Changes to a nanobody against a MarR family transcriptional regulator

The target was a MarR family transcriptional regulator from Polynucleobacter: MLEYLSKIDKARSINKSYHLNDRQVLILDYICEKYLTNKACHVKEIILLKTVGSQATLHAVTKELARLDLIKVGIDSVDNRIKNVLPTSLALKRLKTLVAIFMDSP

The starting nanobody, numbered sequentially along its chain, was: QVQLQESGGGLVQAGGSLRLSCAASERTFRILFMGWFRQAPGREREFLAQIAWDTGRTYYAESVKDRTTISRDNAKNTVYLEMNNLNADDTGIYFCAADVLTLLAIRPFYDYWGQGTQVTVSS

This is the structural model for those sequences.
């Protein structure tokens, strides 16, 4: 049990080193999961995650994640009204670091 | 698997420049970062620079930041290192490395390494 709590503290430290608050972590992990499961992720669906925050708050989260170079927002190639959201190599490196914490033996 | 091949090493005059290249071949993983390291005889391996493969964002060791450039050519799957104003302390083996995406990774840092290329700086 102490090993698990220590790993949780390490994970929090990694997220802090990426300048992420709890809401930003939730949204970033959502974007990463969509990417890893080969599913599209649109700005519109992110800002409608009402359990995470208001639309205005989630729009601000999306802009900050882009400023931090953790996501890229691009115009959809088929419908230019759709904004696609993808994690960057930096965001995926963060996930790799987090996975290593929980896969590491004491 | 990622296989890495460095080239461009050899003898360089003090005050001169080096330009190294590293080609990545036959990949089954997404490359996140490509990086350059060096090791002088009897010393620990030293990070020099890395580049994010998707964005091109660069990161440099503070000790070499003012005279070093990392770049990439996505079409050739090749990363380059340029370093100017060389001195004897720059002598060593220069390594290319790839940090890749894998869901089974135990290590969060560079997974694949080239054989290295010798750079020798003469006065």
């Amino acid at each position: 049990m102490l090993e698990y709590l220590s790993k949780i503290d390490k994970a929090r430290s990694i997220n802090k080193s990426y300048h992420l608050n709890d809401r930003q972590v939730l949204i970033l992990d959502y974007i990463c999961e969509k990417y890893l499961t080969n599913k599209a992720c649109h700005v519109k669906e992110i800002i409608l995650l009402k359990t995470v925050g208001s639309q205005a708050t989630l729009h601000a989260v999306t802009k900050e994640l882009a400023r931090l170079d953790l996501i890229k927002v691009g115009i959809d190639s088929v419908d230019n009204r759709i904004k696609n959201v993808l994690p960057t190599s930096l965001a995926l490196k963060r996930l790799k670091t987090l996975v290593a914490i929980f896969m590491d033996s004491p | 698997q990622v296989q890495l091949q460095e080239s461009g090493g050899g003898l360089v005059q003090a005050g001169g420049s080096l330009r190294l290249s590293c080609a990545a071949s036959e990949r089954t993983f997404r490359i996140l970062f490509m990086g350059w390291f060096r090791q002088a005889p009897g010393r620990e391996r030293e990070f020099l620079a890395q580049i994010a493969w998707d964005t091109g964002r660069t990161y440099y060791a503070e000790s070499v930041k003012d005279r070093t450039t990392i770049s990439r050519d996505n079409a050739k799957n090749t990363v380059y290192l340029e370093m100017n104003n060389l001195n004897a302390d720059d002598t060593g083996i220069y390594f290319c490395a790839a940090d890749v995406l894998t869901l089974l990774a135990i290590r969060p840092f560079y997974d694949y390494w080239g054989q290295g290329t010798q750079v020798t700086v003469s006065s």

All structures and effects here were computed, and none was checked by measurement.

The first variant was T102→N + L103→F in the binder's CDR3, where neither old residue touched the target steadily. The pair greatly improved predicted binding and became the working design. F103 nestled against target L36, L95, K96 and V99, N102 grazed target K96, and binder I106 gained contact with target A100. A large ring covering a mostly hydrophobic patch was the likely explanation, though the two changes were not separated.

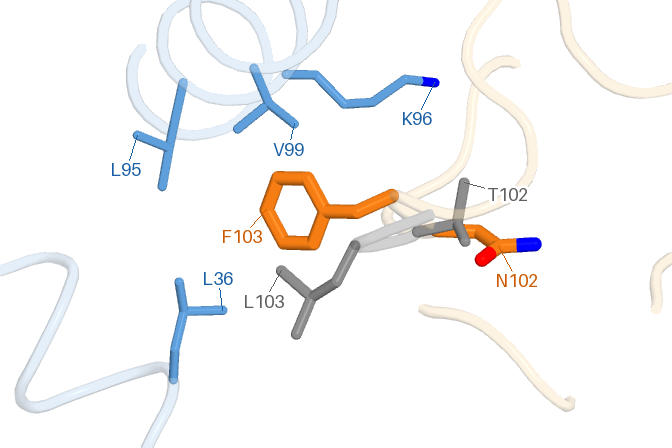
T102→N + L103→F near target L36, L95, K96 and V99, with old side chains gray, new ones orange and target residues blue. Each close-up shows one of several predicted models, with close polar atoms joined by dashes; the text follows the consensus of the predictions, so the two can differ.

V100→G + F103→G altered binder V100, whose backbone hydrogen-bonded to target K96, and the ring on that patch. This variant was predicted to bind far more loosely than the working design. No reliable pose emerged, but two glycines plausibly cost packing and made CDR3 floppier.

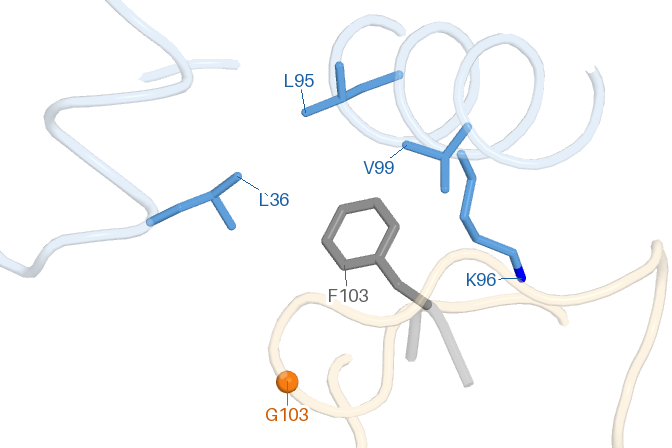
F103→G laid onto the earlier pose, with target L36, L95, K96 and V99.

L32→V + F103→L changed the same ring along with binder L32 in CDR1, which lay against target S89, L92 and K93 and made a backbone hydrogen bond to S89. When the pair was introduced, modelled binding was severely weakened. The binder could not be placed with confidence, and either smaller side chain may have fallen short of its partners.

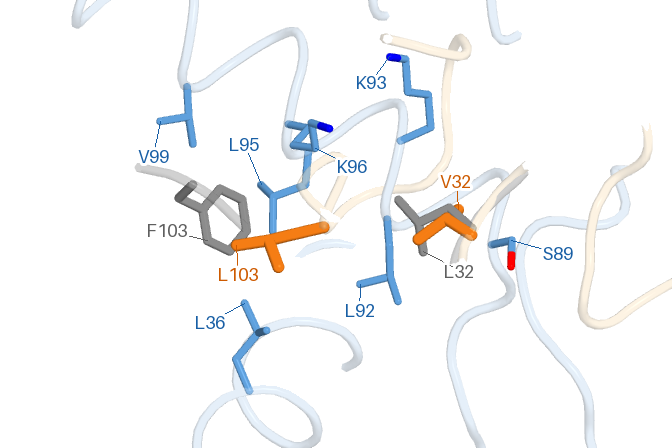
L32→V + F103→L on the earlier pose, with target L36, S89, L92, K93, L95, K96 and V99.

N102→P + I106→Q replaced binder N102, which grazed target K96, and I106, which rested on target V99 and A100. Were the binder to take on both, the expected result would be a large loss of binding. The pose was uncertain. Proline restricts the backbone and may have distorted the loop beside binder F103, but it was not tried alone.

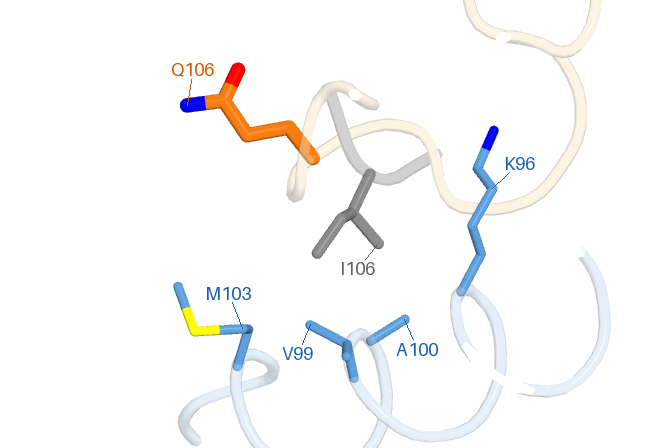
I106→Q with target K96, V99, A100 and M103.

L101→F enlarged a CDR3 residue that leaned on target L92. In the model, this variant looked like a much worse binder than the working design. It had no dependable pose, and I suspect the space that suited leucine could not take a rigid ring.

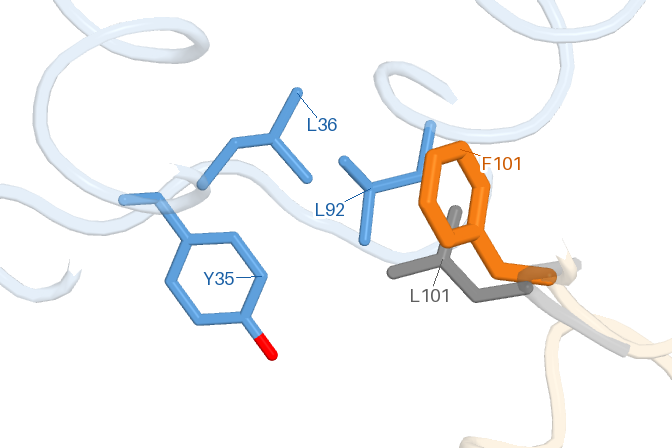
L101→F with target Y35, L36 and L92.

D99→Q changed a CDR3 aspartate that formed salt bridges with target K93 and K96. According to the prediction, it made the binder far worse at holding the target. The new contacts were unresolved, but glutamine offers hydrogen bonds without charge, so the two lysines probably needed a negative partner.

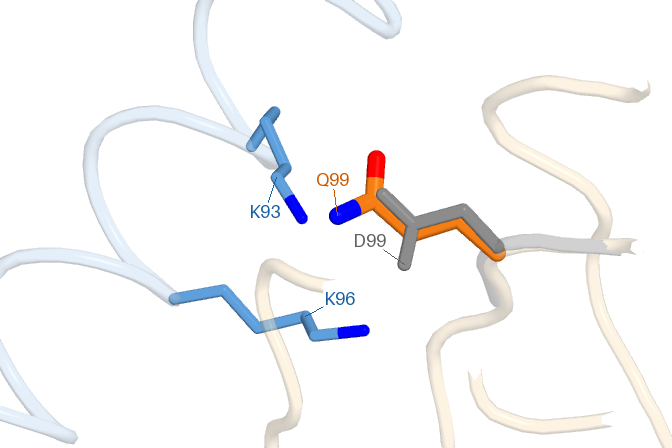
D99→Q on the earlier pose, with target K93 and K96.

N102→Q + F103→Q changed the binder's light contact with target K96 and its ring on the hydrophobic patch. The pair weakened predicted binding. Q102 made no steady contact, Q103 only brushed target L36, and binder L32 lost its packing against target K93. A polar amide was probably a poor substitute for the ring.

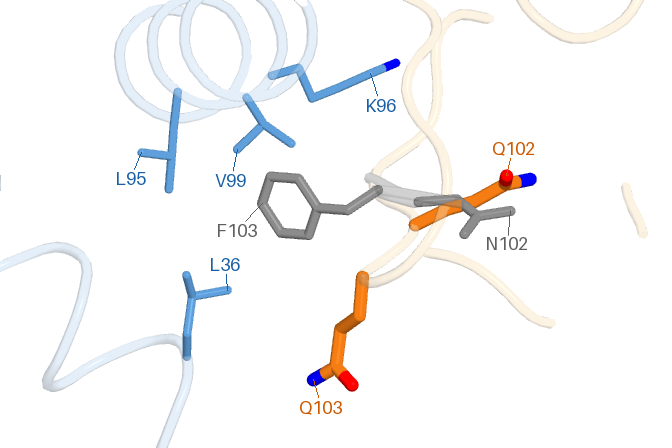
N102→Q + F103→Q with target L36, L95, K96 and V99.

F33→Y + I106→S involved binder F33 in CDR1, which sat against target S89, L90 and K93, and I106, on target V99 and A100. This variant was computed to bind much more loosely. Y33 kept S89 and K93 but lost L90, S106 had no stable contact, and binder D54 no longer packed against target T88. The added hydroxyl may have shifted the ring, although the serine could also have contributed.

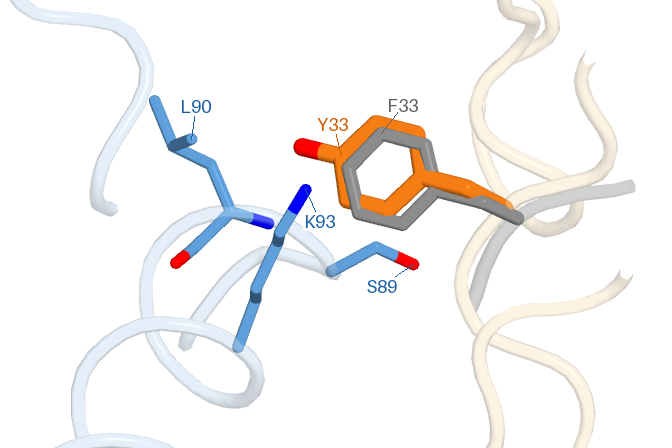
F33→Y with target S89, L90 and K93.

F33→H + D99→W changed two binder residues that both touched target K93. With these in the working design, predicted binding was sharply weakened. No trustworthy pose remained. Losing the charge fitted the D99→Q result, though tryptophan's bulk or histidine's polarity could have added to the damage.

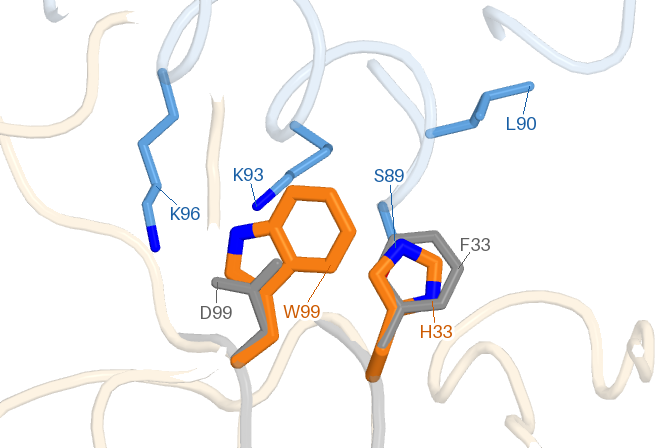
F33→H + D99→W on the earlier pose, with target S89, L90, K93 and K96.

F103→E changed only the binder ring that covered target L36, L95, K96 and V99. The expected result was a loss of binding. E103 found no steady partner despite the nearby lysine, and binder I106 lost target A100. This isolated the value of F103 and suggested that the patch rewarded nonpolar surface over charge.

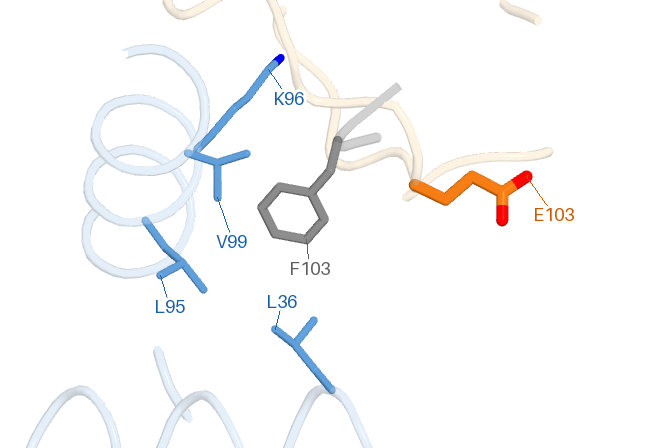
F103→E with target L36, L95, K96 and V99.

R30→W + F33→Q lay in CDR1, where R30 hydrogen-bonded to target Y35 and touched L92, and F33 met target S89, L90 and K93. The modelled variant looked like a far worse binder. Without a credible pose, I could not tell whether replacing the arginine or removing the phenyl ring mattered more.

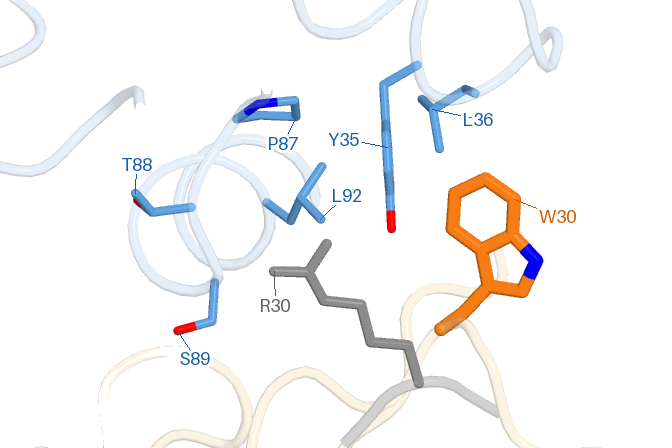
R30→W with target Y35, L36, P87, T88, S89 and L92.

Y59→V + I106→Q changed binder Y59 in CDR2, which had no steady target contact, and I106, on target V99 and A100. According to the prediction, the pair made the binder better at holding the target, and both joined the working design. V59 still made no steady contact and Q106 merely brushed target S105, so the contacts did not explain the gain. The result did cast suspicion on the proline in N102→P + I106→Q.

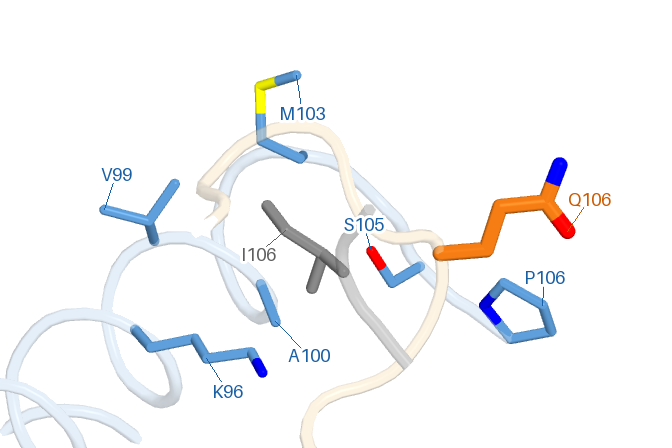
I106→Q with target K96, V99, A100, M103, S105 and P106.

F33→L + A105→V changed the CDR1 ring on target S89, L90 and K93 and a CDR3 alanine that skimmed target K96. The pair greatly weakened predicted binding. The model settled on no clear pose. Leucine may have lacked the ring's flat surface, or valine may have crowded the loop.

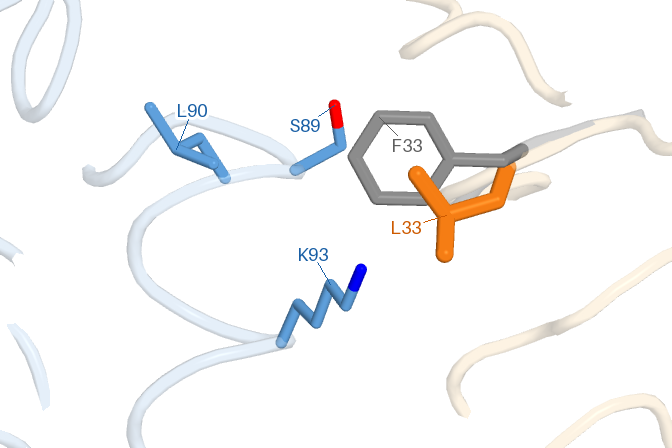
F33→L with target S89, L90 and K93.

W53→S replaced a CDR2 tryptophan that only grazed target S89. This variant was predicted to bind more tightly and became the working design. S53 touched S89 just as lightly, leaving the gain unexplained by contacts. Perhaps less bulk let the neighboring binder residues settle better.

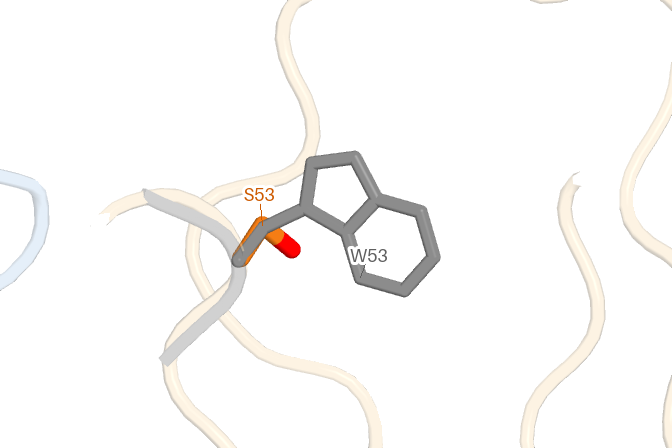
W53→S, with no target residue close enough to be drawn.

T55→G + N102→D changed binder T55, in faint contact with target D69 and K72, and N102, at the edge of target K96. When both were introduced, computed binding was greatly weakened. No pose was reliable. Glycine may have loosened CDR2, or aspartate may have unsettled CDR3, since even lightly touching residues can shape a loop.

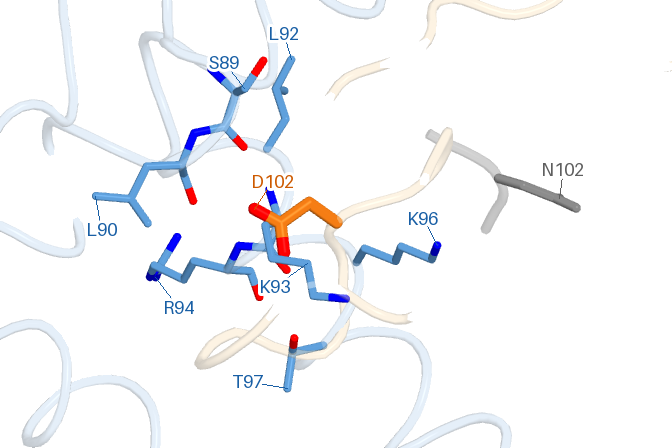
N102→D on the earlier pose, with target S89, L90, L92, K93, R94, K96 and T97.

L32→I + F33→W altered the CDR1 pair that together covered target S89, L90, L92 and K93. Were the binder to take on both, the predicted result would be a heavy loss of binding. Its placement became uncertain. This surface probably demanded a close fit, which isoleucine's branching or tryptophan's size could have spoiled.

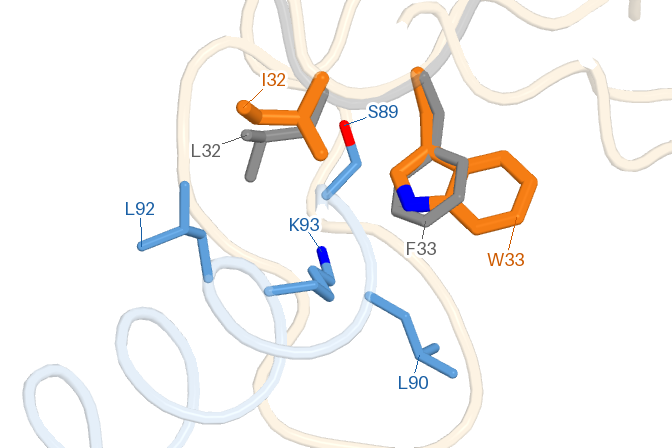
L32→I + F33→W on the earlier pose, with target S89, L90, L92 and K93.

D54→H + D99→Q replaced two binder aspartates. D54 in CDR2 lay against target T88 and S89 and hydrogen-bonded to the backbone and side chain of S89, while D99 bridged target K93 and K96. The variant looked like a much worse binder in the model, with no convincing pose. D99→Q had already done that alone, so the histidine's cost stayed unknown.

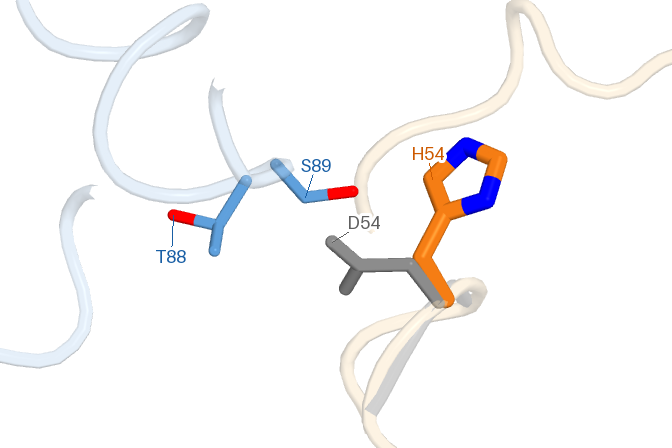
D54→H on the earlier pose, with target T88 and S89.

F33→Y + S53→H changed the binder ring on target S89, L90 and K93 and the serine that grazed S89. According to the prediction, the pair made the binder worse at holding the target. Y33 again lost L90, H53 still only brushed S89, and binder R30 gained packing against target Y35. Losing L90 twice suggested that tyrosine fitted poorly, though renewed bulk at binder position 53 may also have hurt.

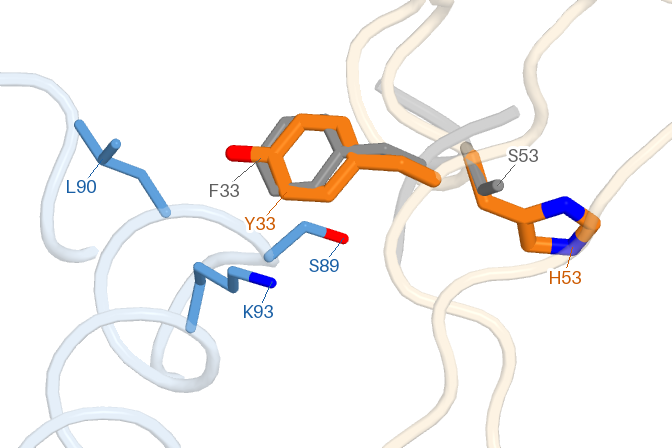
F33→Y + S53→H with target S89, L90 and K93.

The best design overall carried W53→S + Y59→V + T102→N + L103→F + I106→Q. It had a confidently modelled interface and was predicted to bind far better than the starting nanobody.

Its sequence was: QVQLQESGGGLVQAGGSLRLSCAASERTFRILFMGWFRQAPGREREFLAQIASDTGRTVYAESVKDRTTISRDNAKNTVYLEMNNLNADDTGIYFCAADVLNFLAQRPFYDYWGQGTQVTVSS

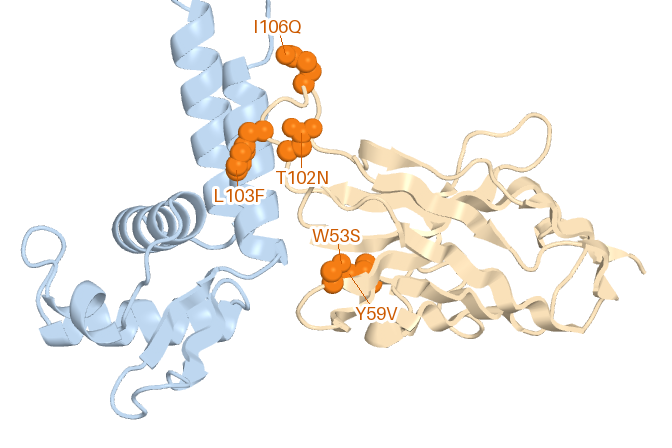
The whole final complex, with the target pale blue, the binder pale orange and side chains that differ from the start as orange spheres.

For this target, the predictions favored a CDR3 with phenylalanine at 103 over target L36, L95, K96 and V99, leucine at 101 against target L92, and aspartate at 99 paired with target K93 and K96. Single changes supported all three. They also favored binder L32 and F33 along target S89 to K93, though that evidence came from paired changes. The modelled interface further included hydrogen bonds from binder R30 to target Y35 and binder D54 to target S89, salt bridges from binder R57 to target D69 and binder D111 to target K96, and backbone hydrogen bonds from binder V100 and P108 to the two lysines.

At the binder's margins, the predictions preferred serine to tryptophan at 53 and accepted glutamine at 106 alongside valine at 59. They argued against neutralizing D99, putting a ring at 101, making 103 small or polar, or reshaping 32 and 33. Less certainly, they also argued against adding glycine or proline to the contacting loops.